Scientist: The target is a histidine kinase from Ignicoccus, possibly a single domain of it.

Target sequence: MHDILILVKMLEVSSIMKENLVSCEPNCKIEKAIKLMAKNDVGSVVVERGRLVGIFTERDLVKALSKGVSLEAPIREVMSRDPIVALKDESLESIVHKMLERGVRHIPIVDSEGRPIGVISLKDVVRKLYIDCGNI

Starting minibinder: PTEEEIEIKELIEEMKAILDEQPGISLKELKKQIFERMDKQQELLEKIEDPVVAVDLQDEINMTVVKVFYDFVQRN

The predicted pose of the binder on its target:
Amino acid sequence: MHDILILVKMLEVSSIMKENLVSCEPNCKIEKAIKLMAKNDVGSVVVERGRLVGIFTERDLVKALSKGVSLEAPIREVMSRDPIVALKDESLESIVHKMLERGVRHIPIVDSEGRPIGVISLKDVVRKLYIDCGNI
Amino acid sequence: PTEEEIEIKELIEEMKAILDEQPGISLKELKKQIFERMDKQQELLEKIEDPVVAVDLQDEINMTVVKVFYDFVQRN
């Protein structure tokens, strides 16, 4: 039985995506985003104002700190704009392909109106592979 | 680079080569060979003193693991 083939090709985004979106608005302070990341044990915060505006990642934080940006500054000044996204009905295979081809570690999931509903991270994919394939 | 960094990189290259060297490998065996190496890499990462180096290596490991399983699916 090729269970991983079934997992990759047939799993819906919803089976790996976290239930609670971790987000804030473009004017939220970098300090707040850091606290949200720590509290929720995530490597990114979606930036939204009714629609996806950007994503703020651990890499973005490292760059901001290296430039001496104040933690009081609004996140819109340091966030990644126009992130690579996926729709909720896209397959895990398609999302993984985007991660590999585009070299991105976080893909926001949006609905048909562009509203963010979740994030899939490279870490989430690795965890799913480790846990769900452990009983093969 | 430290000895730990070198060994982590060597394990990455081993993981990248598995499918070409073992084209008939089963999913069960692939999982075993990949996650054994990941476990060793995690032990080595704990000894890396520079946290930026450790984060970059962890990212490279994770991308490699996902790529190998993705390629396995594509070949089968």

Colleague: All structures and verdicts on binding here come from computation, not measurement.

Scientist: What do p.Val73Ile and p.Gln74Lys do together in the binder's third helix?

Colleague: The design scores level with the start, so neither is kept. Lys74 replaces a hydrogen bond to the target's Glu93 with a salt bridge. Ile73 touches target Leu7 where valine touched Ile4, Leu5 and Val8, and binder Phe72 loses Ile4. The charge pairing and reduced packing may cancel.

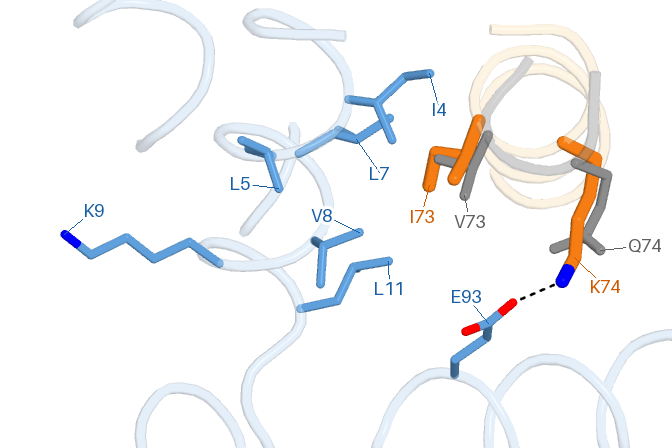
Mutations p.Val73Ile and p.Gln74Lys near target Ile4, Leu7 and Glu93, with old side chains gray, new ones orange and target residues blue. Here and below, any dashes link polar atoms that lie close in one sampled model; the text goes by what most predictions agree on, which may be fewer bonds.

Scientist: How about p.Phe35Lys, in the second helix?

Colleague: It scores below the start. Phenylalanine lies against the target's Leu129 and Tyr130, whereas lysine only grazes Tyr130. Although binder Val66 picks up target Val96, a flexible, charged chain seems a poor substitute for a ring on this hydrophobic patch.

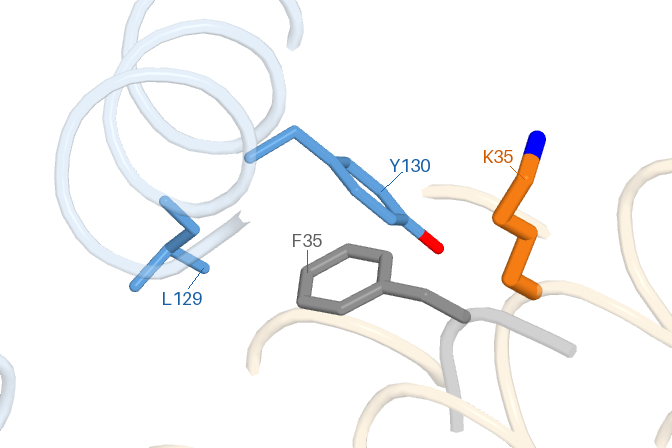
Mutation p.Phe35Lys beside target Leu129 and Tyr130.

Scientist: And p.Asp39Leu with p.Asp59Gln?

Colleague: The pair is expected to hurt. In the second helix, position 39 gives up a marginal contact with target Tyr130. In the third, Gln59 touches the target's Arg59 and Arg105, but the aspartate's salt bridge to Arg105 becomes a neutral hydrogen bond. Losing that charge is a plausible cause, though the mutations aren't separated and binder Phe72 also leaves target Ile4.

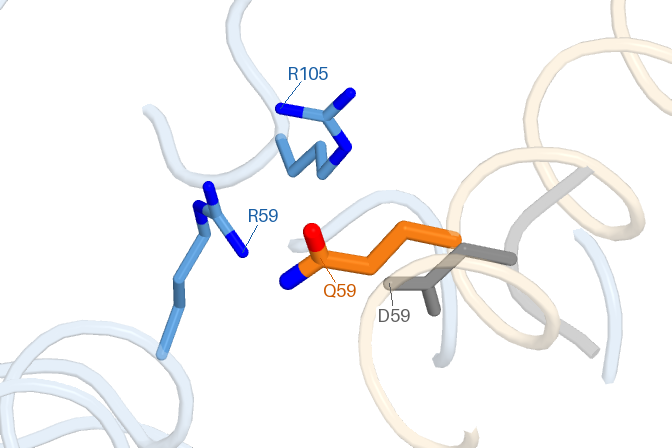
Mutation p.Asp59Gln with target Arg59 and Arg105.

Scientist: What if p.Asp39Arg comes with p.Asn62Asp?

Colleague: The predicted effect is neutral, and the starting design stays. Arg39 finds no lasting contact, while Asp62, in the third helix, rests on the target's Leu122 and Val126 as the similarly shaped asparagine does. Binder Phe72 again loses target Ile4, so that loss alone probably doesn't explain the previous drop.

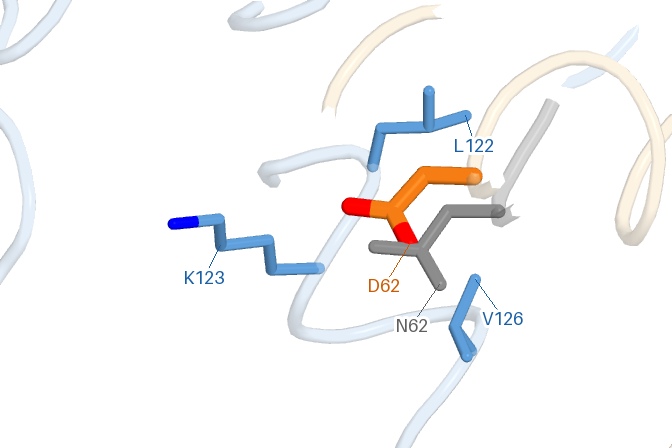
Mutation p.Asn62Asp among target Leu122, Lys123 and Val126.

Scientist: What happens with p.Phe35Leu plus p.Met63Gln?

Colleague: This design scores far below the start. Its placement on the target is too uncertain to read new contacts. Originally, Phe35 covers target Leu129 and Tyr130, and Met63, in the third helix, sits against target Leu100, Gly103 and Leu122. Shrinking one hydrophobic side chain and making the other polar could undermine both patches, but I can't divide the blame.

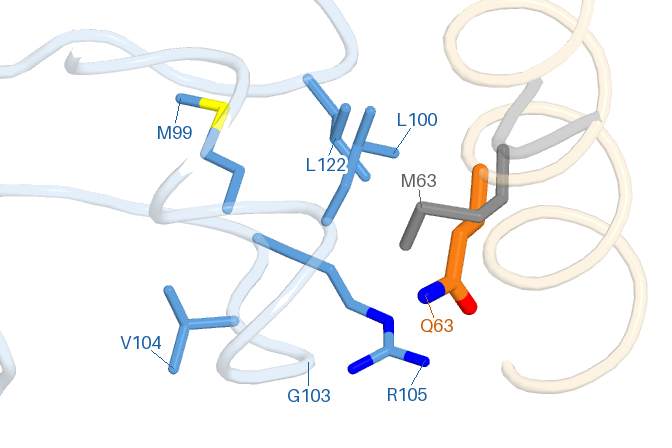
Mutation p.Met63Gln near target Leu100, Gly103 and Leu122.

Scientist: What about p.Lys31Arg and p.Met38Arg, both in the second helix?

Colleague: The predicted effect is positive, and both carry forward into the best design so far. Lys31 simply lies against the target's Cys133 and Gly134. Arg31 keeps Cys133 and hydrogen-bonds to the backbone of Leu129 and Tyr130, a job that suits its several donor groups. Arg38 brushes target Val126, as methionine did, and also Tyr130, while binder Val65 gains Val126. The hydrogen bonds may matter, but neither mutation can claim the gain alone.

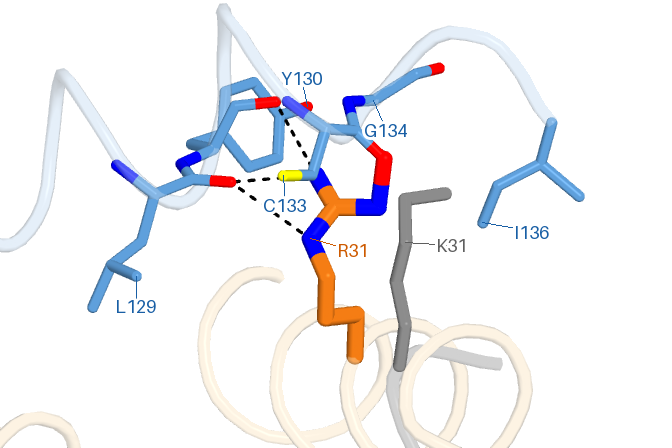
Mutation p.Lys31Arg with target Leu129, Tyr130, Cys133 and Gly134.

Scientist: On that background, what does p.Gln74Glu do?

Colleague: It's expected to hurt. Glutamine hydrogen-bonds to the target's Glu93, whereas glutamate brings a second negative charge close to it. Repulsion is the likely explanation, consistent with lysine being tolerated here earlier.

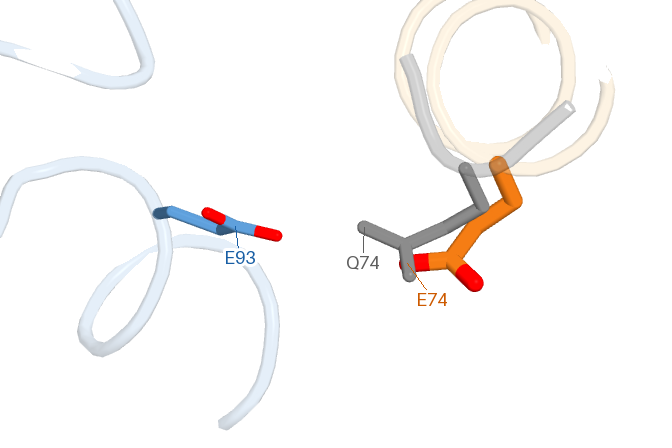
Mutation p.Gln74Glu next to target Glu93.

Scientist: And p.Asp59Tyr combined with p.Asn62Gln?

Colleague: That scores far below the best design so far, where Asp59 forms salt bridges with the target's Arg59 and Arg105. Tyrosine touches Arg105 and hydrogen-bonds to the backbone of target Gly103, but cannot pair charges. The longer Gln62 keeps target Leu122 and loses Val126. Either loss could contribute, and a new contact between binder Met63 and target Met99 doesn't compensate.

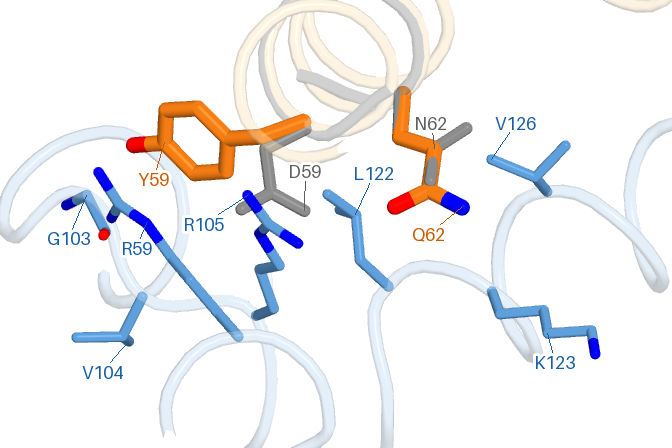
Mutations p.Asp59Tyr and p.Asn62Gln near target Arg59, Gly103, Arg105, Leu122 and Val126.

Scientist: How does p.Phe35Lys fare with the binder's two new arginines present?

Colleague: The predicted effect is again negative. Lysine now rests against the target's Tyr130 but still misses Leu129, while phenylalanine reaches both. Even with binder Phe69 gaining target Ile4, the ring appears to be the better fit.

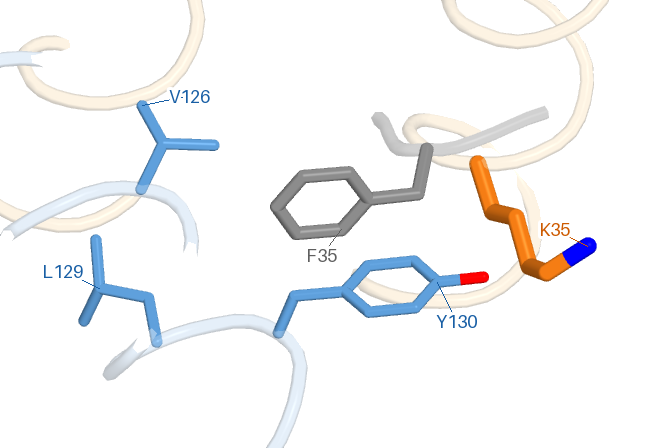
Mutation p.Phe35Lys with target Val126, Leu129 and Tyr130.

Scientist: What about p.Arg31Gln by itself?

Colleague: It's expected to hurt badly. Glutamine still touches the target's Cys133, but the hydrogen bonds to the backbone of Leu129 and Tyr130 disappear. An amide can donate hydrogen bonds too, so I infer that this one lacks the reach or orientation to do it here.

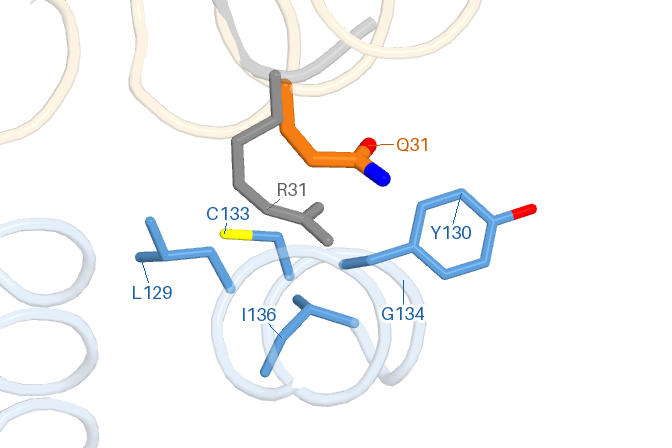
Mutation p.Arg31Gln near target Leu129, Tyr130 and Cys133.

Scientist: What does p.Val55Ala do, in the third helix?

Colleague: The design scores on a par with the best design so far, so valine stays. Alanine loses valine's contacts with the target's Arg59 and Val62, while binder Leu27 gains target Asp3. Valine may contribute little here, or the changes may offset each other.

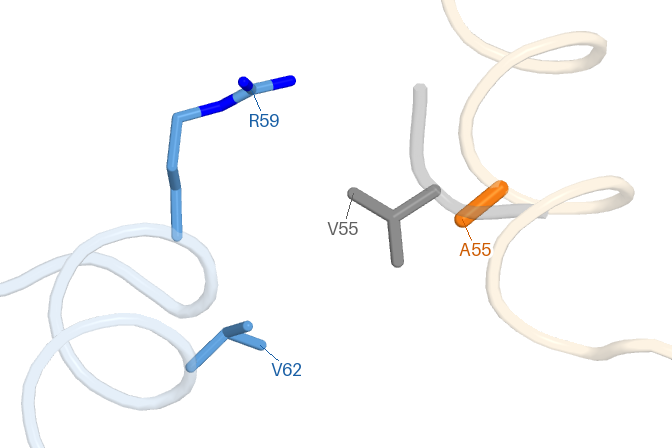
Mutation p.Val55Ala beside target Arg59 and Val62.

Scientist: And p.Val73Ile on its own?

Colleague: It's expected to make little difference and isn't kept. In this background valine only skims the target's Ile4, and isoleucine has no consistent partner. The position seems too peripheral for an extra carbon to matter.

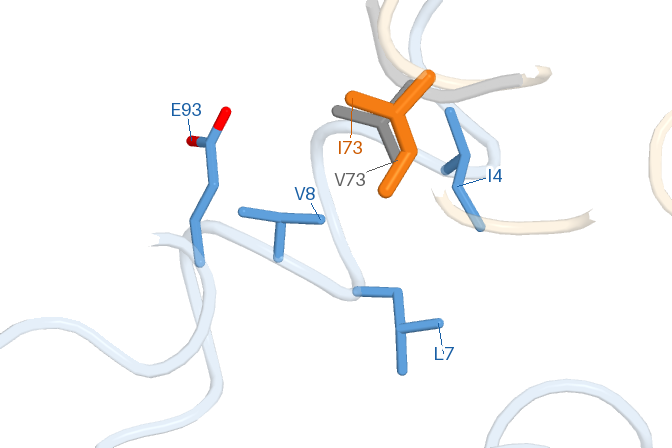
Mutation p.Val73Ile near target Ile4, Leu7 and Val8.

Scientist: Suppose p.Lys28Glu accompanies p.Arg31Gln?

Colleague: The predicted effect is strongly negative. Position 28, in the second helix, has no stable target contact with either charge. Gln31 loses arginine's backbone hydrogen bonds and its contact with target Cys133, and just brushes target Leu65. The binder shifts, and its Asp59 loses the salt bridge to target Arg59. Since Gln31 alone causes a large drop, it is probably the main cause.

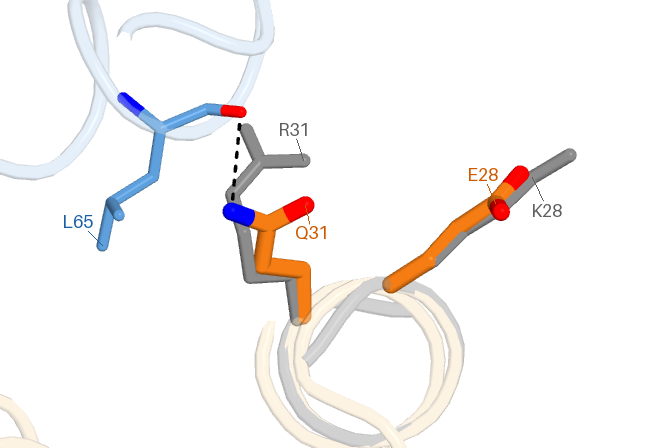
Mutations p.Arg31Gln and p.Lys28Glu with target Leu65, the old binder laid onto the new pose.

Scientist: What about p.Arg31Lys with p.Val73Thr?

Colleague: They score about even with the best design so far, which stays unchanged. Lysine loses the bond to target Leu129, but here hydrogen-bonds to the backbone of Tyr130 and lies against Tyr130, Cys133 and Gly134. Thr73 contacts target Ile4 and Leu5, where valine hardly reached Ile4, and binder Leu27 gains Cys133. Lysine can apparently stand in for arginine, which cautions against crediting the earlier gain to Arg31 alone.

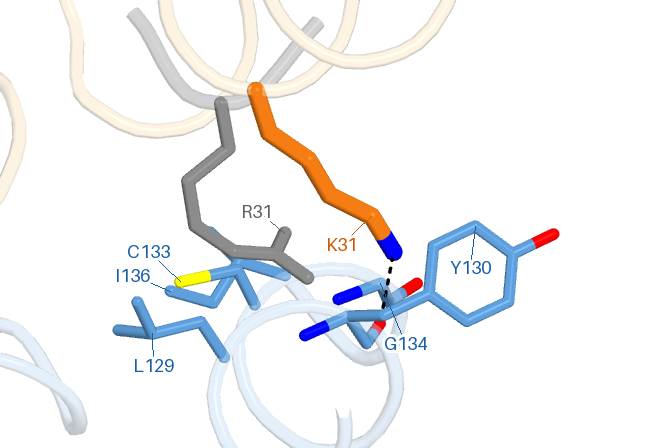
Mutation p.Arg31Lys among target Tyr130, Cys133 and Gly134.

Scientist: How does p.Val55Phe turn out?

Colleague: It's expected to help, and joins the best design so far. Phenylalanine keeps the target's Arg59 and Val62 and extends to Glu58. Its broad ring can cover both valine and the carbon portions of charged side chains, which may explain a gain where alanine changes little. Elsewhere, binder Leu27 gains packing and a backbone hydrogen bond with target Asp3, and binder Met63 trades target Gly103 for Arg105, so the benefit may not be entirely local.

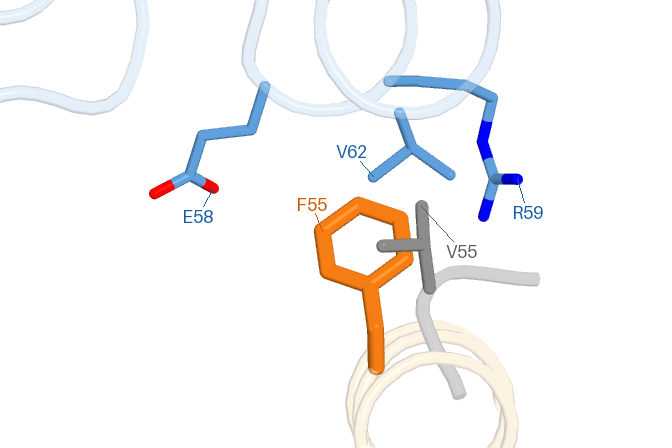
Mutation p.Val55Phe with target Glu58, Arg59 and Val62.

Scientist: With Phe55 in place, what do p.Arg31Gln and p.Asp56Lys do?

Colleague: The design scores far below the best design so far. Arg31, which now hydrogen-bonds to the backbone of target Tyr130 and Cys133, gives way to a glutamine with no lasting contact. In the third helix, Asp56 has a salt bridge to target Arg59 that lysine cannot make. The binder moves, its Leu27 leaves target Asp3, and its Asp59 also loses target Arg59. The charge reversal may add to the damage, but Gln31 could account for it alone.

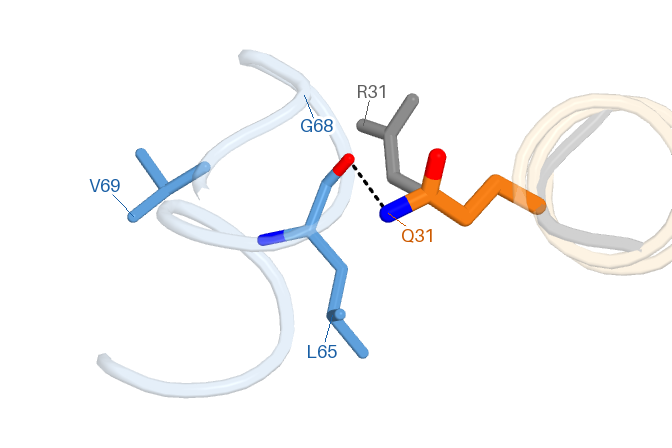
Mutation p.Arg31Gln near target Leu65, Gly68 and Val69, the old binder laid onto the new pose.

Scientist: And p.Arg31His?

Colleague: It scores above the best design so far and is kept. Arginine bonds to the backbone of the target's Tyr130 and Cys133, and packs against Cys133. Histidine bonds to the backbone of Leu129, Tyr130 and Gly134, and nestles against Tyr130, Cys133 and Gly134. Binder Leu27 also gains target Cys133 and Ile136. Histidine is shorter than arginine and often neutral, so well-placed hydrogen bonds and close packing seem to matter more than length or charge.

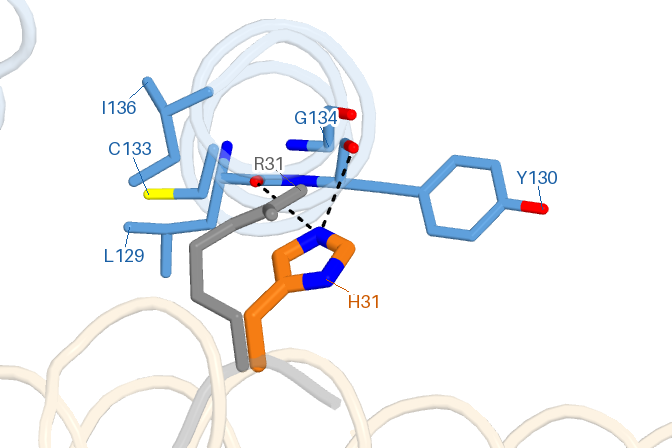
Mutation p.Arg31His among target Leu129, Tyr130, Cys133 and Gly134.

Scientist: Which design comes out best overall?

Colleague: That one, carrying p.Lys31His, p.Met38Arg and p.Val55Phe relative to the start. It scores far above the starting design, and its interface is predicted with confidence.

Final sequence: PTEEEIEIKELIEEMKAILDEQPGISLKELHKQIFERRDKQQELLEKIEDPVVAFDLQDEINMTVVKVFYDFVQRN

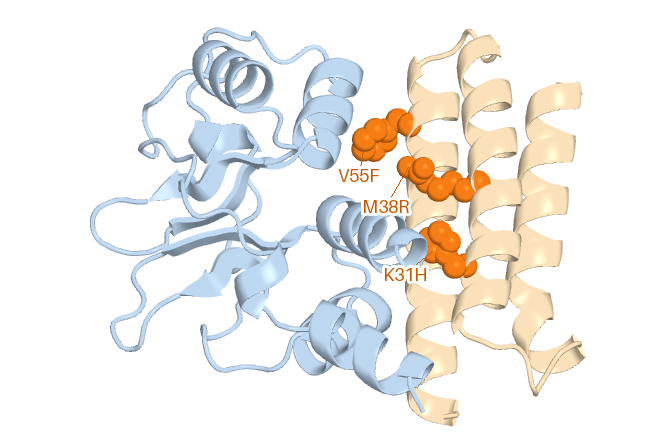
The final complex, with the target pale blue, the binder pale orange and side chains that differ from the start as orange spheres.

Scientist: So what does this target want from a binder?

Colleague: The predictions favor a side chain at binder position 31 that hydrogen-bonds to the target backbone around Tyr130 while packing against Cys133. Histidine does best, and arginine and lysine are workable. They also favor aromatic rings at binder position 35, against target Leu129 and Tyr130, and at 55, against target Glu58, Arg59 and Val62.

Binder Asp59 complements the target's Arg59 and Arg105, and Met63 covers target Leu100 and Leu122, though both are only replaced alongside other mutations. Binder position 62 accepts the compact asparagine or aspartate, and 74 suits a hydrogen-bond donor facing target Glu93. Binder Val66, Phe69 and Tyr70 supply further hydrophobic packing but are never varied, while positions 39 and 73 appear tolerant.

The predictions argue against glutamine at binder position 31, lysine at 35 and glutamate at 74. More tentatively, they warn against removing the negative charge at 59, lengthening 62 or making 63 polar.